# Designing a binder for a ribbon-helix-helix protein from Microvirga

## The site

This site poses a mixed problem: a greasy patch made by one target helix, ringed by charged and polar residues. A binder has to bury oil without stranding charge. The target is a ribbon-helix-helix domain-containing protein from Microvirga, a member of a family best known for binding DNA. The starting design is a 77-residue minibinder.

Target sequence: MCEIYASQLPDTYAYITRSVRLNGYSTSIKIEAKFWRVLEEIARQEGVALTSFLATLYHEAEAIHGEVRNFASLLRCTCLVYLSETREREHAETGHRTTTAKQVSYPVPCSTTVTPAGS

Starting design: GEEISREEMFEMKMEFADAFFEYLDALENLSEESEEEYEKAREKFVRVSIALVNSLKSERQEKQFRNFLRAMLEFVS

Predicted complex (target, then binder):
Amino acid sequence: MCEIYASQLPDTYAYITRSVRLNGYSTSIKIEAKFWRVLEEIARQEGVALTSFLATLYHEAEAIHGEVRNFASLLRCTCLVYLSETREREHAETGHRTTTAKQVSYPVPCSTTVTPAGS
Amino acid sequence: GEEISREEMFEMKMEFADAFFEYLDALENLSEESEEEYEKAREKFVRVSIALVNSLKSERQEKQFRNFLRAMLEFVS
């Protein structure tokens, strides 16, 4: 690790794989460690367990697209949207209070009327 | 309409972030043996970035993208 950013970047972005029960199946999710911390913060702000939050996101994405091709990408983007909107609110509100995740725009990925294929 | 949908914006942000992190990973792992992978990741990131910018239809969406980009850059700092 030669550069300050290079040495921080590998350690900061170490992938962590977690098994999560989604729709009755155990699913392995591999994303960077820092994103897991953000997901935990979002779930805490929503007042739900992390697994419940993830299942809700998965279900919503599946309902809209009929499938979930890259849940890890969805989760990373969700985290970045959350951070983007949290930072904007802190600047506007002088940063006094914890930003509520309920006010974050979690746009459902892709507009579509296709319901999950299935049954 | 004039603006891309909220769902389309999220999809574009997702593709942009994926390309960005793929590029950073390729840069971190750059070696003589991985130079082609690095160049592909860089070219993809440039292409995706141009596509996203060209899809922004309003100052509101441009501001949303700038805030997203800023959060992403702070996240990797």
């Amino acid at each position: 690790m030669c550069e300050i950013y290079a040495s921080q970047l590998p350690d900061t972005y170490a992938y962590i794989t977690r098994s999560v029960r989604l729709n009755g199946y155990s699913t392995s999710i591999k994303i960077e460690a820092k994103f897991w911390r953000v997901l935990e913060e979002i779930a805490r702000q929503e007042g739900v367990a992390l697994t419940s939050f993830l299942a809700t996101l998965y279900h919503e994405a599946e309902a809209i697209h009929g499938e979930v091709r890259n849940f890890a990408s969805l989760l990373r983007c969700t985290c970045l949207v959350y951070l983007s909107e949290t930072r904007e609110r802190e600047h506007a509100e002088t940063g006094h209070r914890t930003t509520t995740a309920k006010q974050v725009s979690y746009p459902v990925p892709c507009s579509t009327t296709v319901t999950p294929a299935g049954s | 309409g004039e603006e891309i949908s909220r769902e389309e914006m999220f999809e574009m942000k997702m593709e942009f972030a994926d390309a960005f992190f793929e590029y950073l990973d390729a840069l971190e792992n750059l070696s003589e043996e991985s130079e082609e992978e690095y160049e592909k990741a860089r070219e993809k990131f440039v292409r995706v970035s141009i596509a996203l910018v060209n899809s922004l239809k309003s100052e509101r969406q441009e501001k949303q993208f700038r805030n997203f980009l800023r959060a992403m850059l702070e996240f990797v700092s």

On the target, L74, C77, L80, V81 and L83 supplied most of the grease, with F35 beside them. Around these sat K34, R76, R87 and E88. Two binder helices covered the site. Helix 1 brought F10, M14, D18 and F21, and helix 3 brought K63, F68, A71, E74 and F75.

Every structure here was computed, and every effect on binding came from a model's scoring of the predicted interface, not from an experiment.

## F21 and its surroundings

The first candidate combined F21M and D25E, both on helix 1. Binder F21 packed against target F35, while D25 had no lasting partner. If these swaps are made, binding to the target is likely to be poorer, so the starting design stayed the best design so far. M21 now leaned on target E32 instead of F35, and E25 hydrogen-bonded to target Y15. Losing the contact between aromatic rings may have cost more than the new hydrogen bond returned.

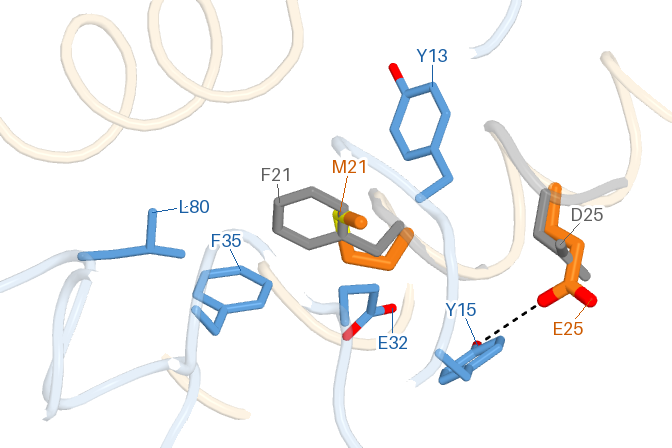
Close-up of F21M and D25E near target Y15, E32 and F35, with the old side chains in gray, the new ones in orange and the target's residues in blue. These views use one predicted model apiece and draw its polar contacts as dashes; the text follows the consensus of the predictions, so the two can differ.

The next candidate paired R6Y with F21G. Binder R6, near the start of helix 1, hydrogen-bonded to target S105, and F21 again sat on F35. With both swaps applied, binding to the target is presumably much reduced, and the starting design was kept. The model found no placement it could trust, so there are no new contacts to read. Glycine has no side chain to offer F35, which may be part of the reason, but the pair cannot be separated.

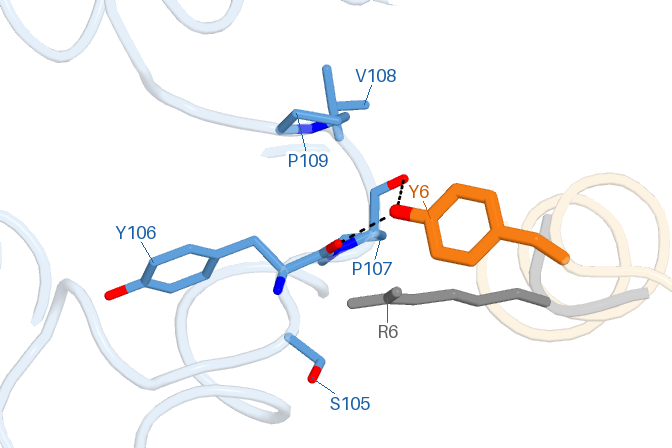
Close-up of R6Y beside target S105, Y106 and P107.

Another candidate joined F21M to F75W. Binder F75, near the end of helix 3, packed on target K34, F35, L80 and L83, and its backbone hydrogen-bonded to Y13 and K34. Versus the best design so far, this double variant is probably much the weaker binder, and it was set aside. Its pose was too uncertain to interpret. Both swaps altered aromatic residues that touched F35, so that shared contact may have suffered.

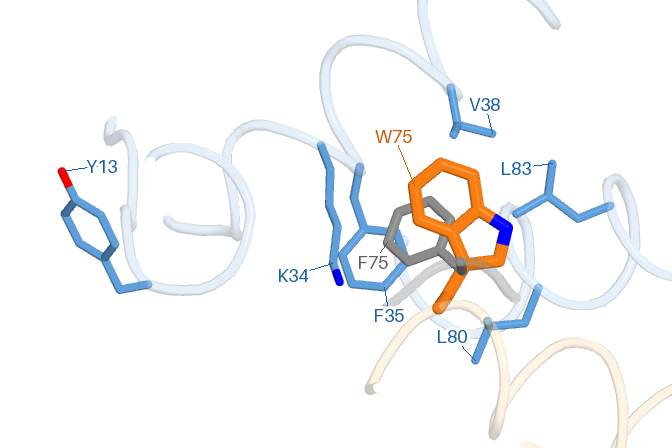
Close-up of F75W near target Y13, K34, F35, L80 and L83.

## The two helices across the greasy patch

F10R and A71G came together next. Binder F10 on helix 1 packed on target L74, C77, T78, V81, P107 and P109, and A71 on helix 3 rested on L83 and S84. Probably, these swaps leave the binder binding the target less tightly, so neither was carried forward. The binder shifted. R10 formed a salt bridge with target E85, G71 kept only a faint contact with R87, and D18 lost its salt bridge with R76. One new charge pair probably did not repay the lost greasy contact.

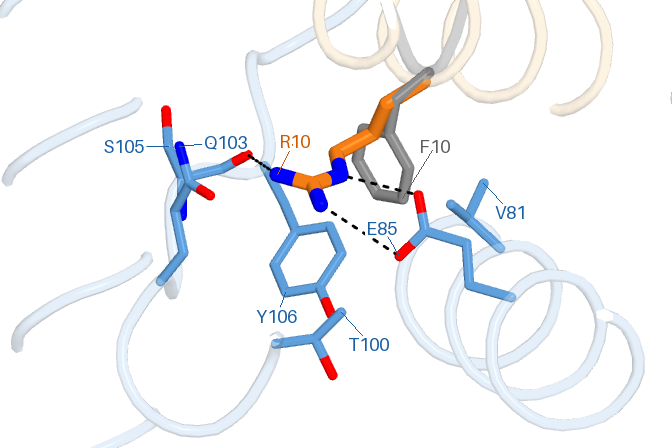
Close-up of F10R near target V81, E85, S105 and Y106, with the old binder laid onto the new pose.

The following candidate carried F75W and S77Q. F75 had the contacts described above, and S77, the binder's last residue, only grazed target Q8. Status of F75W with S77Q: predicted affinity diminished versus the best design so far, which remained in place. W75 packed on target E32, K34 and F35 but no longer on L80 or L83, while Q77 merely brushed Y13. The bulkier tryptophan may fit less well against the leucines.

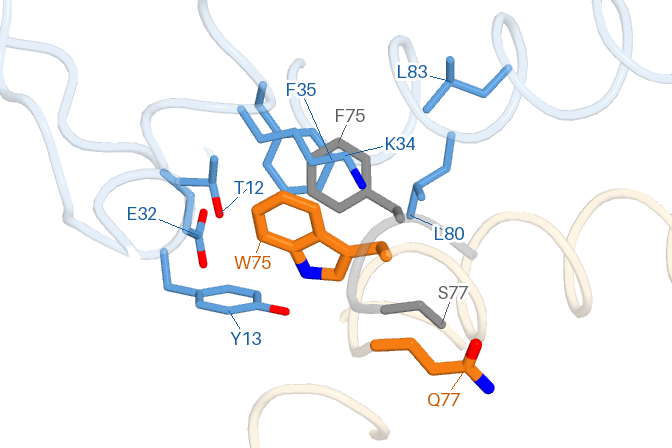
Close-up of F75W and S77Q near target Y13, E32, K34 and F35.

E28D and K63L were tried together. Binder E28, on helix 1, had no steady contact, whereas K63, on helix 3, made a salt bridge with target E88. If these swaps are made, binding to the target is likely to be comparable, and the starting design was retained. Neither new side chain held a steady contact, though binder E11 gained a hydrogen bond to target H65. That gain may have offset the lost salt bridge.

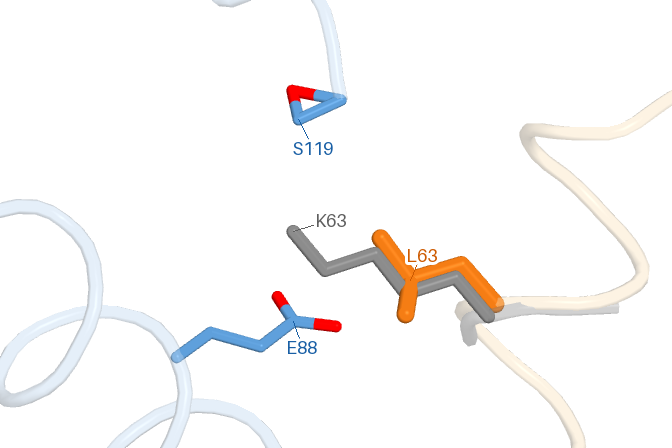
Close-up of K63L near target E88 and S119.

F75W then came alone, replacing the phenylalanine that packed on K34, F35, L80 and L83. With F75W applied, binding to the target is presumably reduced, and the swap was not kept. W75 still packed on K34 and F35, and its backbone still bonded to K34, but its contacts with both leucines were gone. Neighbouring V76 also let go of target Y13. With no second edit to blame, the likely reason is tryptophan's larger size.

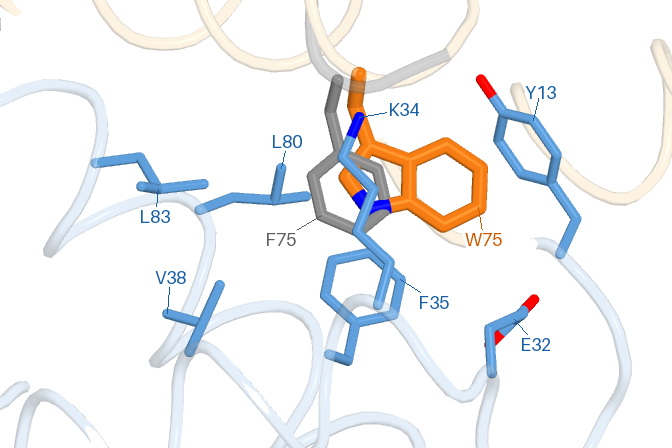
Close-up of F75W near target Y13, K34, F35, L80 and L83.

## D18 and E28 on helix 1

D18L removed an acid from the middle of helix 1. Binder D18 hydrogen-bonded to target S73 and made a salt bridge with R76. Versus the best design so far, the D18L variant is probably much the weaker binder, and D18 was kept. The model gave no dependable pose, so the new contacts are unknown. Leucine can neither pair with an arginine's charge nor hydrogen-bond through its side chain, which probably explains much of the loss.

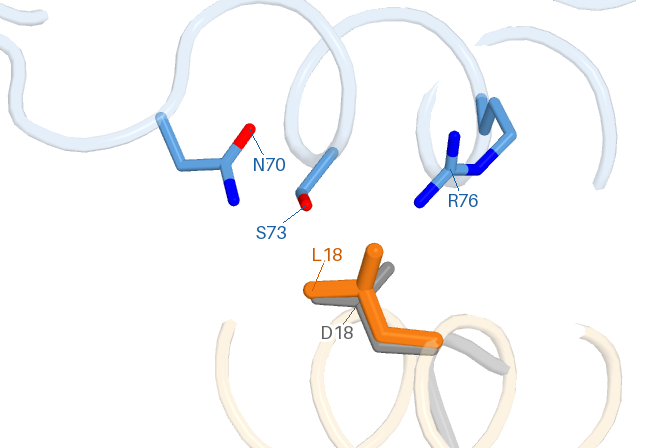
Close-up of D18L near target N70, S73 and R76, with the variant laid onto the earlier design's pose.

E28R reversed a charge further along the same helix, where E28 had no steady partner on the target. Probably, E28R leaves the binder binding the target more tightly, and it became the new best design so far. R28 only skimmed target P10 and Y13, while binder R70 moved against target R87 despite their like charges. Arginine's longer side chain may help it reach the target, but contacts this slight do not fully explain the gain.

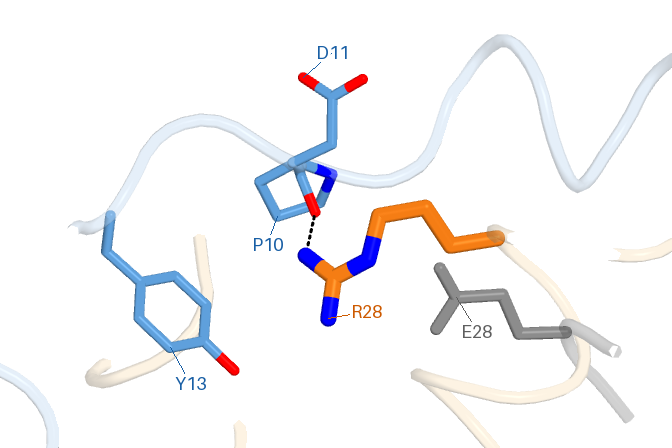
Close-up of E28R near target P10, D11 and Y13.

## Helix 3 over L80 and L83

On the R28 background, F75W was tested once more. F75 still packed on target K34, F35, L80 and L83, with a backbone hydrogen bond to K34. Status of F75W: predicted affinity diminished versus the best design so far, so F75 stayed. W75 touched E32, K34 and F35, but neither leucine, and the backbone bond was gone. The larger ring again seems to trade greasy contact for a more polar neighbourhood.

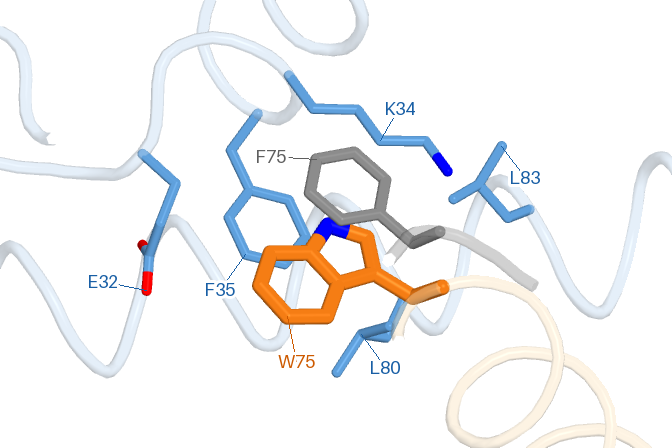
Close-up of F75W near target E32, K34, F35, L80 and L83.

The next candidate set V76A beside F75W. Binder V76 had no steady contact in this background, and F75 kept its place over the leucines. If both swaps are made, binding to the target is likely to be poorer, and neither was adopted. W75 packed on Y13, E32, K34 and F35, and the backbone of A76 bonded to Y13. That extra bond probably did not make up for losing L80 and L83.

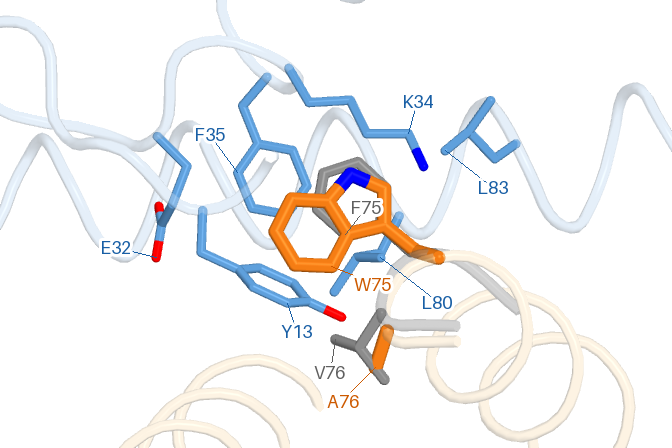
Close-up of F75W and V76A near target Y13, E32, K34 and F35.

Y38V and F75L followed as a pair. Binder Y38, on helix 2, did not touch the target, while F75 packed as before. With both applied, binding to the target is presumably much reduced, and the R28 design was retained. L75 held on to F35 and L83 only, the binder shifted, and M14 lost S73 and L74. Leucine is smaller and lacks an aromatic ring, which may weaken this anchor, though Y38V could also have contributed.

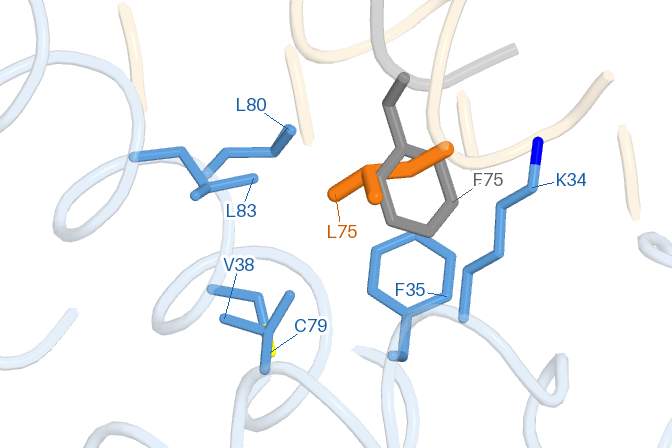
Close-up of F75L near target K34, F35, L80 and L83.

A71L enlarged a small residue that packed on target L83 and S84. Versus the best design so far, the A71L variant is probably much the weaker binder, and A71 was kept. L71 touched the same two residues, but the pose moved: F10 lost C77 and M14 lost S73 and L74, while K13 gained salt bridges with E85 and E88. The added bulk may have pushed the helices out of place.

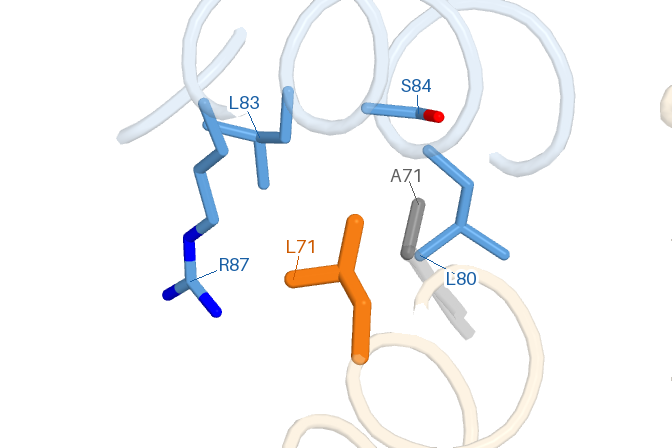
Close-up of A71L near target L80, L83, S84 and R87.

F75L was next tried by itself, replacing the same packing on K34, F35, L80 and L83. Probably, F75L leaves the binder binding the target much less tightly, so F75 stayed. No reliable pose emerged. Since nothing else had changed, the loss belongs to this swap, and the missing aromatic ring is a plausible cause.

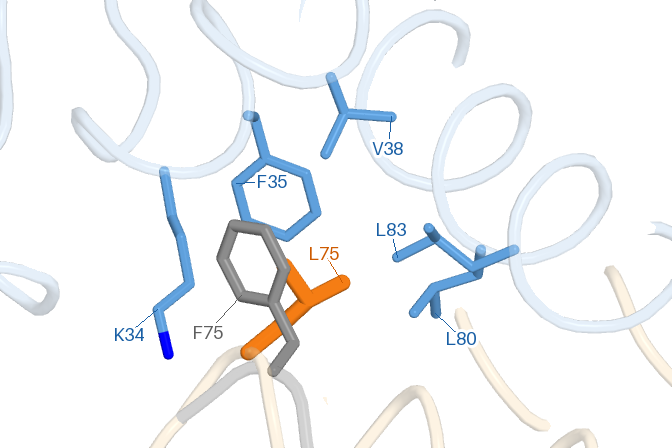
Close-up of F75L near target K34, F35, L80 and L83.

## F10, K13 and M14 on helix 1

F10M swapped one greasy side chain for another. Binder F10 packed on target C77, T78, V81 and P107. Status of F10M: predicted affinity diminished versus the best design so far, and F10 was kept. M10 held only P107. Methionine is greasy too, so the loss probably reflects the missing aromatic ring rather than polarity.

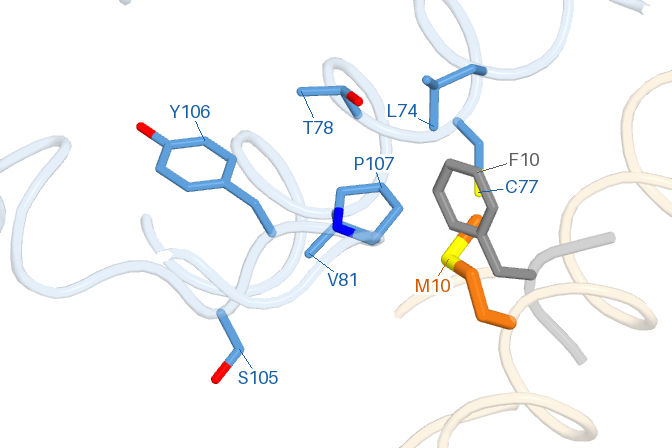
Close-up of F10M near target C77, T78, V81 and P107.

K13Q and M14Q arrived together. Binder K13 lightly touched target C77 and V81, and M14 packed on S73, L74 and C77. If both swaps are made, binding to the target is likely to be better, and the pair was carried forward as the new best design so far. Q13 kept the same light touch. Q14 gave up L74 but hydrogen-bonded to S73, a polar match that may have helped, although the two swaps cannot be credited separately.

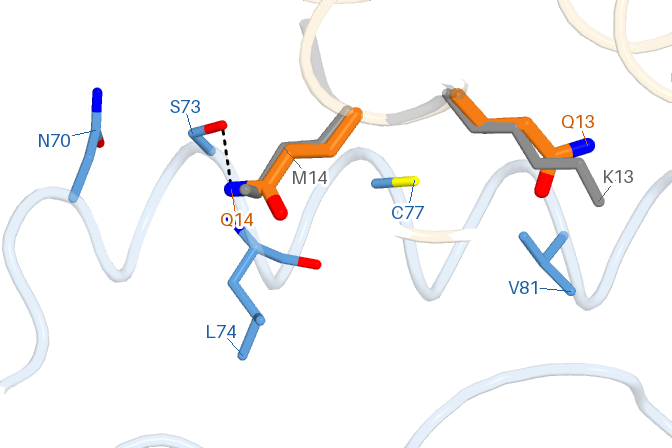
Close-up of K13Q and M14Q near target S73, L74, C77 and V81.

## The end of helix 3, and F21

F75W and S77Q were then combined on the newer background. F75 packed on its usual four target residues, and S77 touched nothing steadily. With both applied, binding to the target is presumably reduced, and the pair was dropped. W75 kept K34 and F35 but lost both leucines, F10 let go of L74, and Q77 found no partner. Tryptophan's size is again the likelier problem.

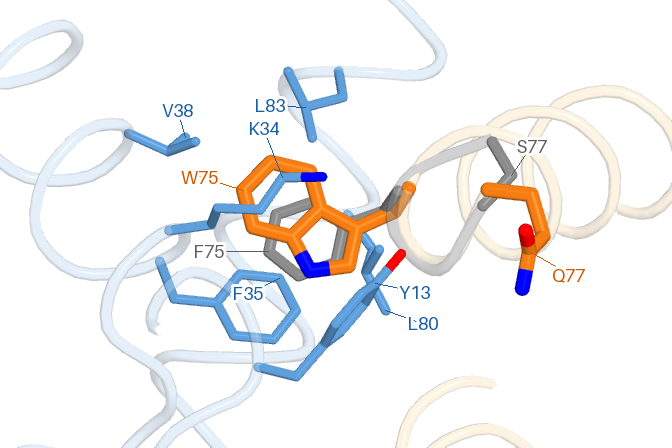
Close-up of F75W and S77Q near target K34, F35, L80 and L83.

F21M and F75W also met on this background, where F21 packed on F35 and F75 on K34, F35, L80 and L83. Versus the best design so far, this variant is probably much the weaker binder, and it was not kept. M21 had no steady contact, and W75 reached E32, K34 and F35 without the leucines. Losing greasy contact at both positions probably explains the large drop.

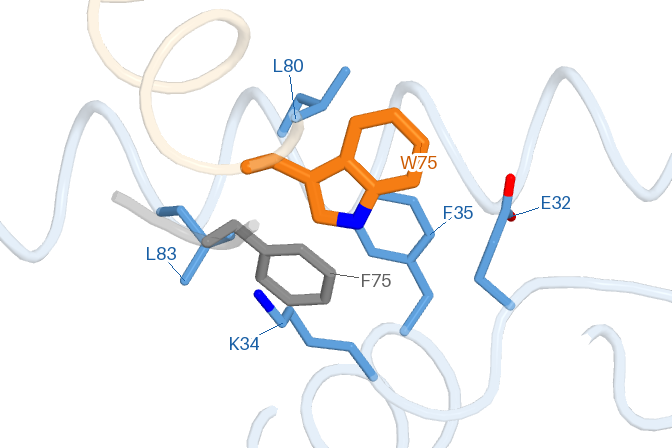
Close-up of F75W near target E32, K34, F35, L80 and L83.

## The final design

The best design overall carries E28R, K13Q and M14Q, and is predicted to bind better than the starting design.

Final design: GEEISREEMFEMQQEFADAFFEYLDALRNLSEESEEEYEKAREKFVRVSIALVNSLKSERQEKQFRNFLRAMLEFVS

In its confidently modelled interface, R28 packs on target L9 and Y13, Q14 hydrogen-bonds to S73, and D18 keeps both S73 and R76.

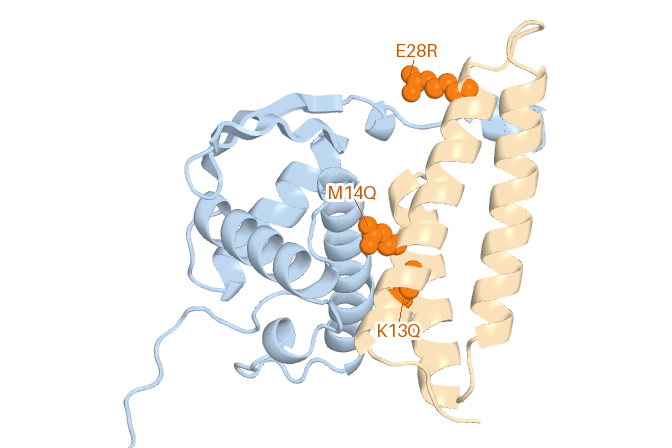
The whole final complex, with the target in pale blue, the binder in pale orange and the side chains that differ from the start as orange spheres.

## What this target wants from a binder

The predictions favor phenylalanine at binder positions 10 and 75, the two clearest greasy anchors. At 75, tryptophan lost ground both alone and in company, and leucine alone did far worse. At 10, methionine alone was poorer, and arginine also failed, though alongside A71G. F21 probably matters for its contact with target F35, but it was never changed alone.

Between these anchors, the predictions favor an acid at 18 to meet target S73 and R76, and a small alanine at 71. Leucine did badly at both. Glycine at 71 remains unresolved because it came with F10R.

At the edges, arginine at 28 is favored for reasons the contacts only partly show. Glutamines at 13 and 14 are favored as a pair, with the hydrogen bond from Q14 to S73 the likeliest benefit. The K63 salt bridge seems dispensable, though only a double swap tested it. What to avoid is resizing F75, crowding A71, or putting grease where D18 meets the target's arginine.